Replacements in a helical minibinder against an anti-sigma factor antagonist

The target was an anti-sigma factor antagonist from Eubacteriales, possibly one domain of a longer protein, and the binder was an 88-residue miniprotein.

Target sequence: MLNISKTQNGNPTILAVKGRLDTITSKKLADEFEELFKSGTNALIIDCASLNYLSSAGLRVLMMAQKRLSTTGGSLIIKNCSETVYEIFKTTGFTNIMQIMT

Starting binder sequence: QNPFGFANEEDRREYEKMILTEETAEEFMEYVEERIARKARNAAGGNDKDLRELRFLRRLLRDIKREYREFLRRFRRFLRRVRRKRLQ

Predicted complex (target, then binder):
């Protein structure tokens, strides 16, 4: 189960993600990102305070978002990661390719 | 434009999403492969944390490859469906 809520709409847009980013639910996040990019969003914060599981599919979607925003001069910030989720970002080296605030 | 003769806007948008997914999946796979290669060289000292991280990365890559194969099957199925619509 994944819940995505937009807690701020624009400059930056803030998305709170709750639950699990697995193979099935990561499509929901990817679709939300497409809508935001289509609308011209270029500053995005992902609030992970309630994210409790992150799979390869979730990582791919986040990498896609980072690449898309970098191409247009925008920014992606990941914040409030649990220790478990942050360790995944550290092990994969995502801490070197995107902005992750703890 | 409509280079594949898509019957509707929904199919065109889905194709663009699938192309982006294919590209990012390939890039992500290459990224993790390179990360594994670098971690393996640096773990020559036998550090338990580095070995655990290497095991995690190898498991992650196995999952990435499985998901990519499944994605390619869906993409091929989608393209066959779109071509059938064009011929009708």
């Amino acid at each position: 189960m994944l819940n995505i809520s937009k807690t701020q709409n624009g400059n930056p847009t803030i998305l709170a993600v709750k639950g699990r980013l697995d193979t099935i639910t990561s499509k929901k996040l990817a679709d939300e990102f497409e809508e935001l990019f289509k609308s011209g969003t270029n500053a995005l914060i992902i609030d992970c305070a309630s994210l409790n599981y992150l799979s390869s599919a979730g990582l791919r979607v986040l990498m896609m978002a980072q690449k898309r925003l970098s191409t247009t001069g925008g920014s992606l910030i990941i914040k409030n990661c649990s220790e478990t989720v942050y360790e995944i970002f550290k092990t994969t080296g995502f801490t070197n390719i995107m902005q992750i605030m703890t | 434009q409509n280079p594949f003769g898509f019957a509707n806007e929904e199919d065109r948008r889905e194709y663009e999403k699938m192309i982006l997914t294919e590209e990012t999946a390939e890039e992500f796979m290459e990224y993790v492969e390179e990360r594994i290669a670098r971690k393996a060289r640096n773990a020559a000292g036998g550090n338990d944390k580095d070995l655990r991280e290497l095991r995690f990365l190898r498991r992650l890559l196995r999952d990435i490859k499985r998901e990519y194969r499944e994605f390619l099957r869906r993409f091929r199925r989608f393209l066959r469906r779109v071509r059938r619509k064009r011929l009708q």

The site was mostly helical. It comprised a nonpolar patch (target Leu59, Met63, Met64, Ile88, Phe94 and Ile97), small residues such as Thr23, Ser56, Thr91, Thr92 and Gly93, and charged ones including Glu34, Lys38, Arg60, Lys67, Arg68 and Glu87. All structures were modelled, and effects on binding were predicted from them rather than measured. Each mutant was compared with the template, the best design at that point, beginning with the starting binder.

With T24R, E53D and L60N, predicted affinity fell sharply. No reliable complex was obtained, so only the old contacts could be read. On binder helix 1, Thr24 had hydrogen-bonded to target Arg60. On helix 2, Glu53 had rested against target Thr91, and Leu60 against target Ser56 and Leu59. The new arginine may have repelled target Arg60, and asparagine offered less nonpolar surface than leucine.

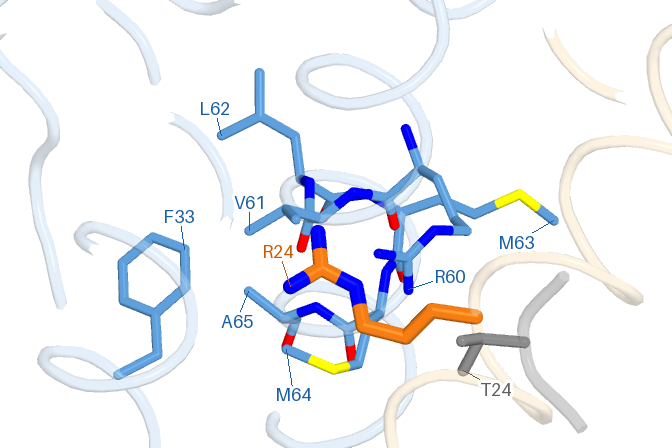
T24R superposed on the template pose near target Arg60 and Met64, with the old side chain gray, the new one orange and target residues blue. Throughout, dashed lines are the polar contacts of just the one model drawn; the text goes by what most predictions agree on, which may be fewer bonds.

F28E with I64L was predicted to be severely damaging, and the binder could not be placed with confidence. Binder Phe28 in helix 1 had lain among target Ser56, Leu59, Arg60, Met63 and Phe94, whereas binder Ile64 in helix 2 had only grazed target Ser56. Burying a carboxylate in this largely nonpolar patch was the likelier problem.

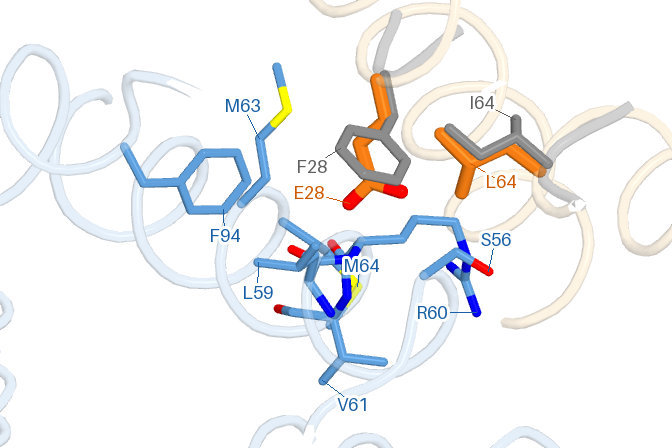
F28E and I64L superposed on the template pose near target Ser56, Leu59, Met63 and Phe94.

For R35Y, L57T and L60S, the predicted effect was strongly negative, with no dependable pose. Binder Arg35 in helix 1 had hydrogen-bonded to the backbone of target Lys90 and Thr91, and binder Leu57 had covered target Thr91 and Thr92. Exchanging both helix 2 leucines for small polar residues probably removed too much hydrophobic surface.

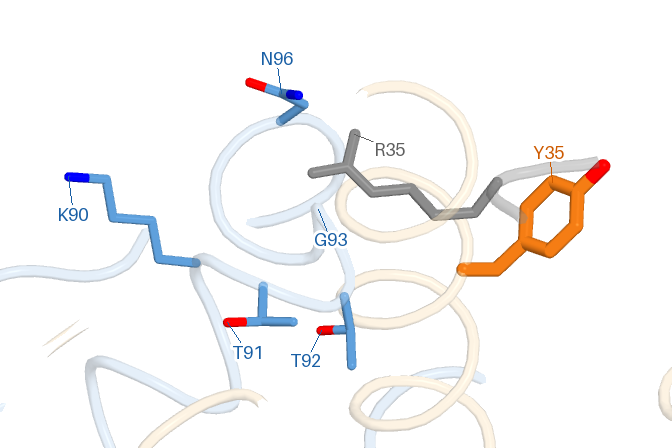
R35Y superposed on the template pose near target Lys90, Thr91 and Thr92.

The mutant carrying E53R, L57V and L60F was predicted to diminish binding greatly, and its placement was uncertain. Arginine could in principle have relieved the repulsion between binder Glu53 and target Glu87. However, a shorter valine and a bulkier phenylalanine may have fitted poorly where the leucines had met target Thr91, Thr92, Ser56 and Leu59.

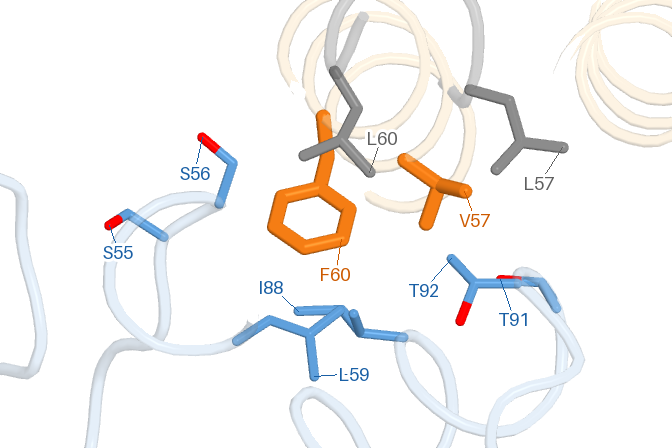
L60F and L57V near target Ser56, Leu59, Thr91 and Thr92.

E27P with L60N was expected to hurt badly, and no credible complex emerged. Binder Glu27 had formed a salt bridge with target Lys67. Proline removed that charge and may have distorted helix 1, while asparagine again took the place of the leucine facing target Leu59.

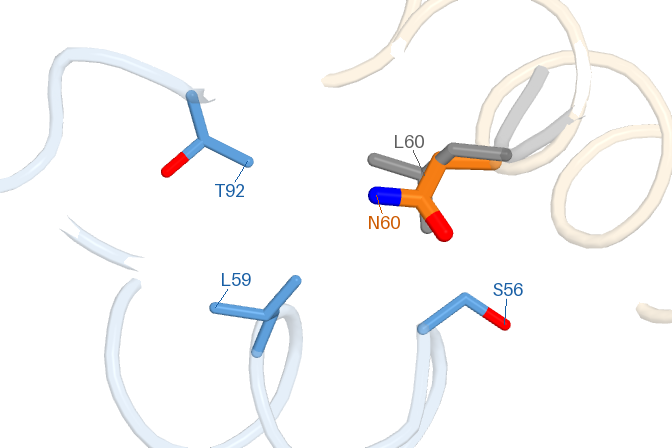
L60N superposed on the template pose near target Ser56 and Leu59.

After E27L, F28H and I64T, predicted affinity dropped steeply and the pose was unresolved. Leucine could not pair with target Lys67 as glutamate had, and histidine was probably too polar for the patch around target Met63 and Phe94. The threonine altered only a marginal contact with target Ser56.

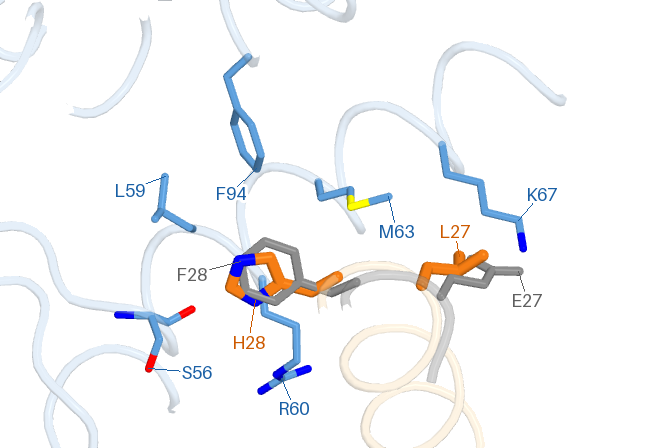
F28H and E27L superposed on the template pose near target Met63, Lys67 and Phe94.

R35D with L60I had a negative predicted effect, and the binder adopted a different pose. Binder Asp35, unable to donate side-chain hydrogen bonds to the target backbone as arginine had, made no lasting contact. Binder Ile60 met target Ile97 instead of Ser56 and Leu59. Either replacement could have caused the shift.

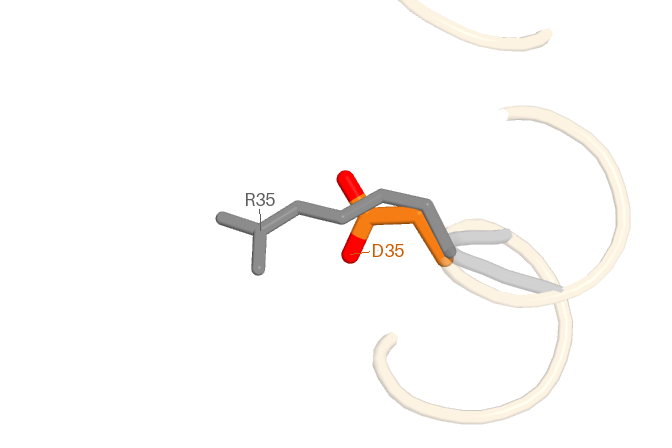
R35D with the old binder superposed on the new pose, where no target residue is near enough to be drawn.

K17L and F56I together were predicted to be highly damaging and left the binding mode undefined. Binder Lys17 in helix 1 had formed a salt bridge with target Asp31, which leucine could not do. Binder Phe56 in helix 2 had covered target Ile88 and Thr91, a surface that isoleucine may have been too small to span.

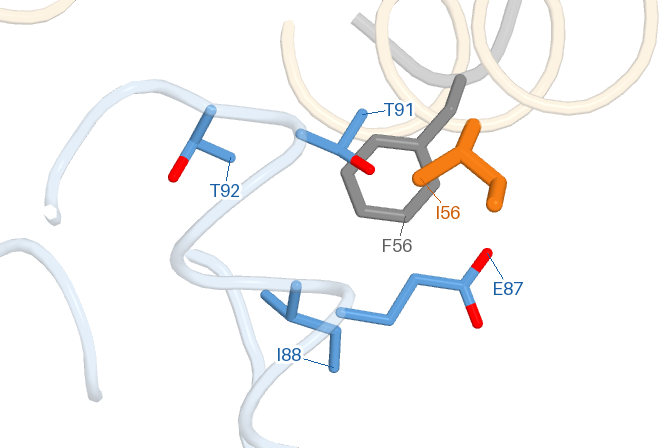
F56I near target Ile88 and Thr91.

Predicted affinity fell a long way with R13H and F56L. Binder Arg13 in helix 1 had sat near the like charge of target Lys38, and histidine made no stable contact. Binder Leu56 kept target Thr91 but lost Ile88, suggesting that the ring's reach mattered. Binder Tyr31 also lost target Ile97, and binder Arg35 its hydrogen bond to the target Lys90 backbone.

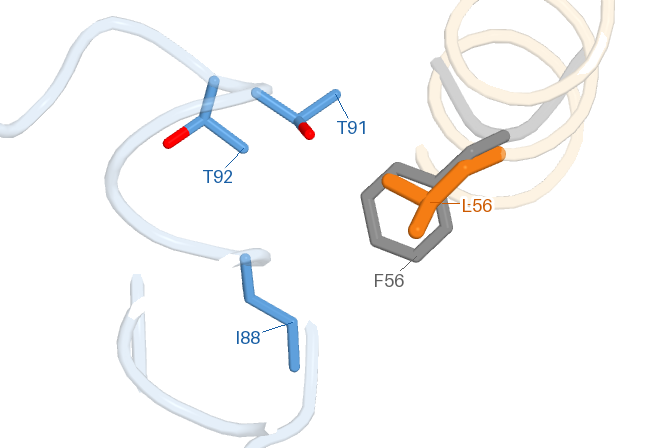
F56L near target Ile88, Thr91 and Thr92.

R13E with K17Q was predicted to diminish binding. Binder Glu13 found no consistent partner despite its opposite charge to target Lys38. Binder Gln17 gave up the salt bridge to target Asp31 and only brushed target Glu34. That loss may have outweighed a new contact between binder Glu27 and target Met63.

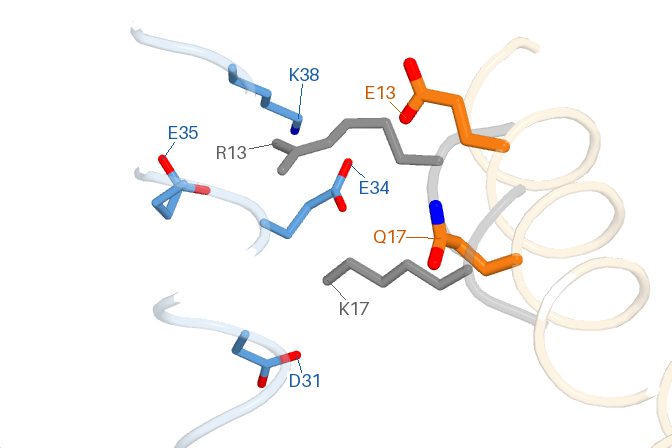
K17Q and R13E near target Asp31, Glu34 and Lys38.

The predicted effect of A25Q with E67H was very negative, and no trustworthy pose was found. Binder Glu67 in helix 2 had hydrogen-bonded to target Thr23 and Ser56, a role to which histidine was perhaps less suited. Binder Ala25 in helix 1 had just reached target Arg60, where glutamine may have lacked room.

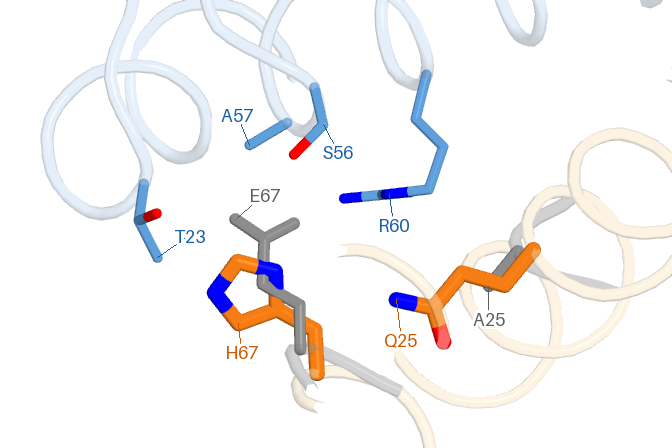
E67H and A25Q superposed on the template pose near target Thr23, Ser56 and Arg60.

T21W with E67Y was expected to hurt severely and gave no convincing complex. Binder Thr21 in helix 1 had skimmed target Arg60, so tryptophan may have crowded it. Tyrosine removed the carboxylate that had engaged target Thr23 and Ser56.

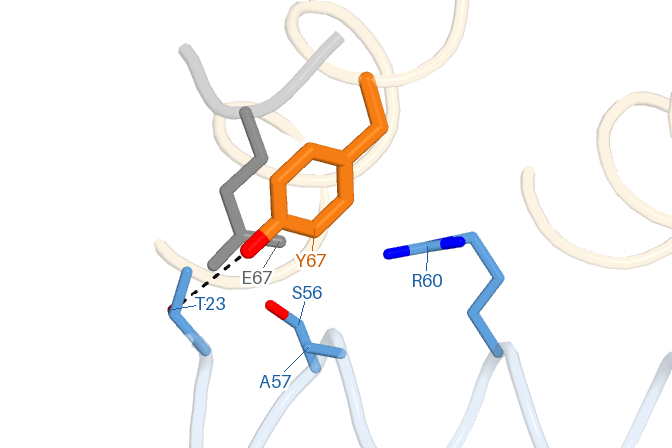
E67Y near target Thr23 and Ser56.

With K17E, Y31I and E67H, predicted affinity fell markedly, and the pose was again unreliable. Binder Tyr31 in helix 1 had hydrogen-bonded to the backbone of target Thr92 and Gly93 while lying against target Phe94 and Ile97. Isoleucine lacked both its hydroxyl and its reach. Binder Glu17 may also have repelled target Asp31, and the carboxylate facing target Thr23 was gone.

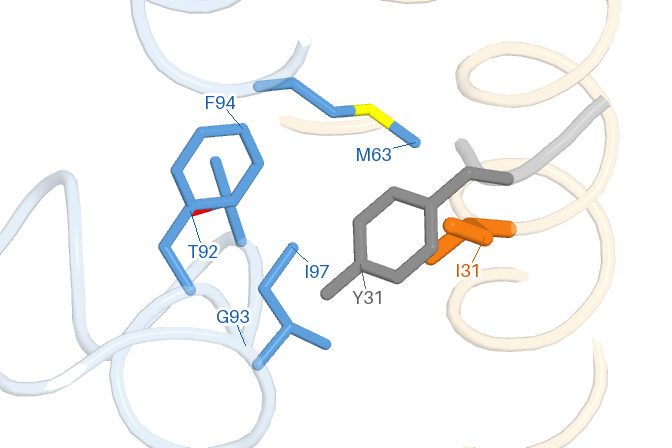
Y31I superposed on the template pose near target Thr92, Gly93, Phe94 and Ile97.

F28L with R35Y was predicted to boost binding, and this mutant became the template. Binder Leu28 retained target Arg60, Met63 and Phe94, so an aliphatic residue apparently sufficed there. Binder Tyr35 traded arginine's hydrogen bonds for contact with target Thr92 and Gly93, while binder Tyr31 lost its packing against Thr92. Binder Thr24 settled against target Arg60, and binder Ile64 against target Ser56. Neither replacement could be credited alone, but the result suggested that the earlier R35Y mutant had suffered from its leucine replacements.

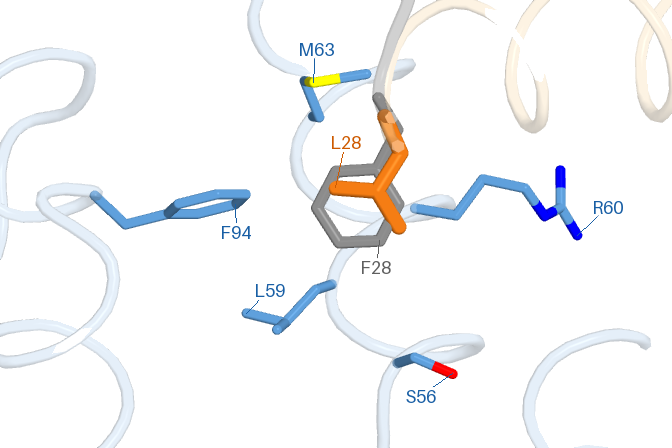
F28L near target Arg60, Met63 and Phe94.

Predicted affinity rose with K17Q, L20E and I64A, and all three were carried forward. In helix 1, the template's Leu20 had only grazed target Glu34 and Arg68. Glutamate there formed a salt bridge with Arg68 and lay against target Met64, although it approached the like charge of Glu34. Binder Gln17 rested against target Glu34, losing the bridge to target Asp31 but also an unfavorable approach to target Lys27. Binder Ala64 kept only slight contact with target Ser56. Since K17Q had also appeared in a mutant predicted to bind less well, the new salt bridge was a plausible, though unisolated, source of the gain.

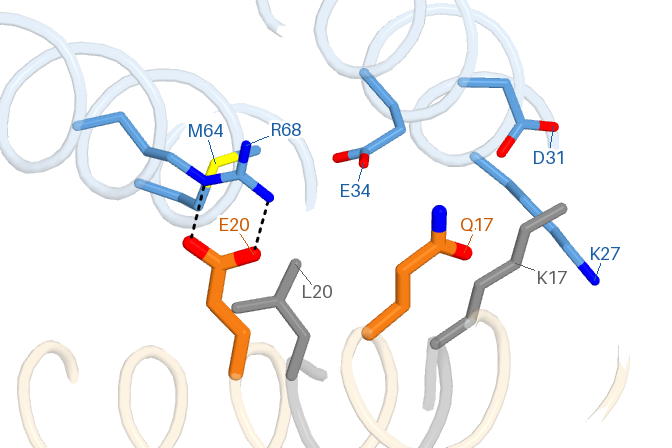
L20E and K17Q near target Lys27, Asp31, Glu34, Met64 and Arg68.

E27D, Y35R and L60V were predicted to be tolerated, with essentially no net change, and the template was kept. Binder Asp27 preserved the salt bridge to target Lys67, and binder Arg35 hydrogen-bonded to the target Thr91 backbone. Binder Val60 made only faint contact with target Ser56 and Leu59, but binder Leu28 now reached Leu59 and may have compensated. Binder Tyr31 lost its hydrogen bond to target Thr92 and moved against Gly93.

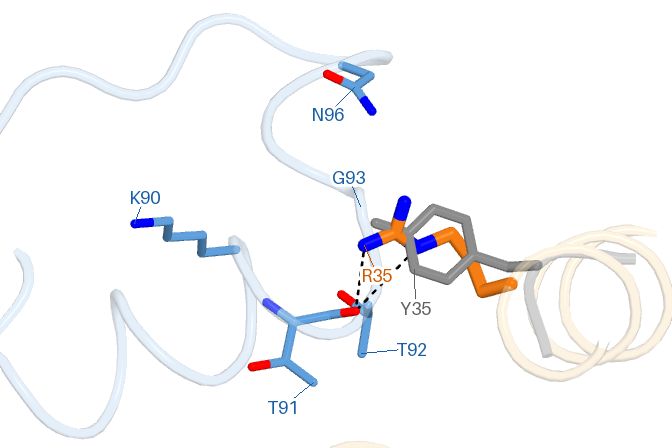
Y35R near target Thr91, Thr92 and Gly93.

Q17R, E20D and F56D were predicted to be very damaging. Binder Arg17 left target Glu34 and scarcely reached Asp31. Binder Asp20, perhaps too short, lost target Met64 and Arg68, and binder Asp56 lost target Ile88 and Thr91. Both a salt bridge and an aromatic contact had thus disappeared, and either could have contributed.

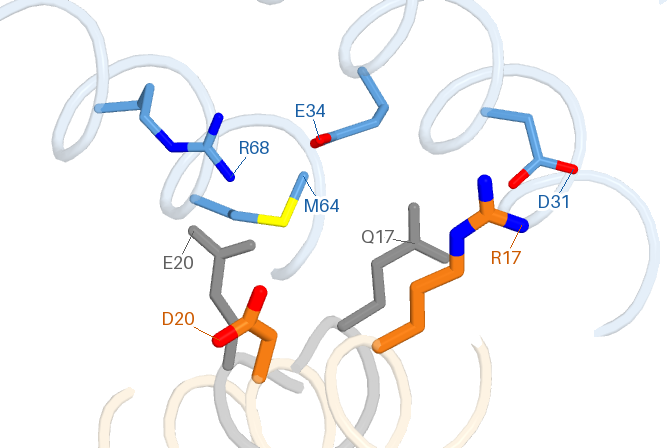
E20D and Q17R near target Asp31, Glu34, Met64 and Arg68.

With Q1N, R13E and E27D, the predicted effect was about neutral, and none was retained. Binder position 1, in a loop, stayed out of contact. Binder Glu13 turned a like-charge approach to target Lys38 into a salt bridge, while binder Asp27 still paired with target Lys67 but no longer packed against it. These changes may have cancelled, or simply mattered little.

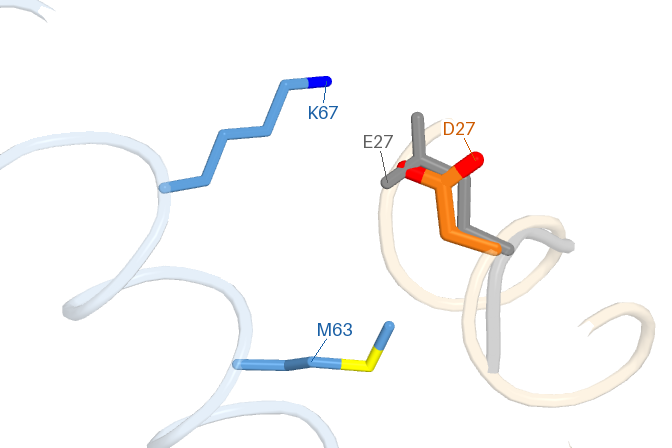
E27D near target Met63 and Lys67.

The best design carried K17Q, L20E, F28L, R35Y and I64A. Its modelled interface was confident, and it was predicted to bind better than the starting binder.

Best binder sequence: QNPFGFANEEDRREYEQMIETEETAEELMEYVEEYIARKARNAAGGNDKDLRELRFLRRLLRDAKREYREFLRRFRRFLRRVRRKRLQ

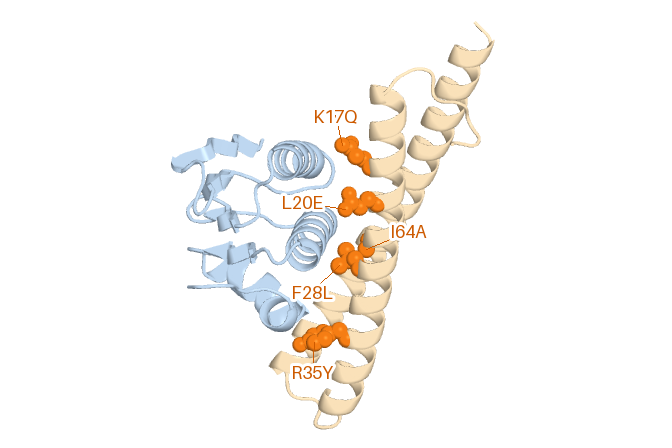
The whole final complex, with the target pale blue, the binder pale orange and side chains that differ from the start as orange spheres.

Because replacements were always combined, preferences at single positions remained inferences. On binder helix 1, the predictions favored a hydrophobic residue such as Leu28 against target Met63 and Phe94, Tyr31 reaching the target Thr92 and Gly93 backbone, and tyrosine or arginine at 35. They also favored Thr24 beside target Arg60, and acids facing the target's basic residues: Glu20 for Arg68, and glutamate or aspartate at 27 for Lys67.

On binder helix 2, the predictions favored Phe56 over target Ile88, Leu57 over target Thr91 and Thr92, leucine or possibly valine at 60, and Glu67 for hydrogen bonding to target Thr23. Alanine sufficed at binder position 64, and the charge at 13 gave no consistent benefit. The predictions disfavored designs that put polar residues at binder positions 28, 57 or 60, removed the aromatic rings at 31 or 56, or lost the acids at 27 or 67.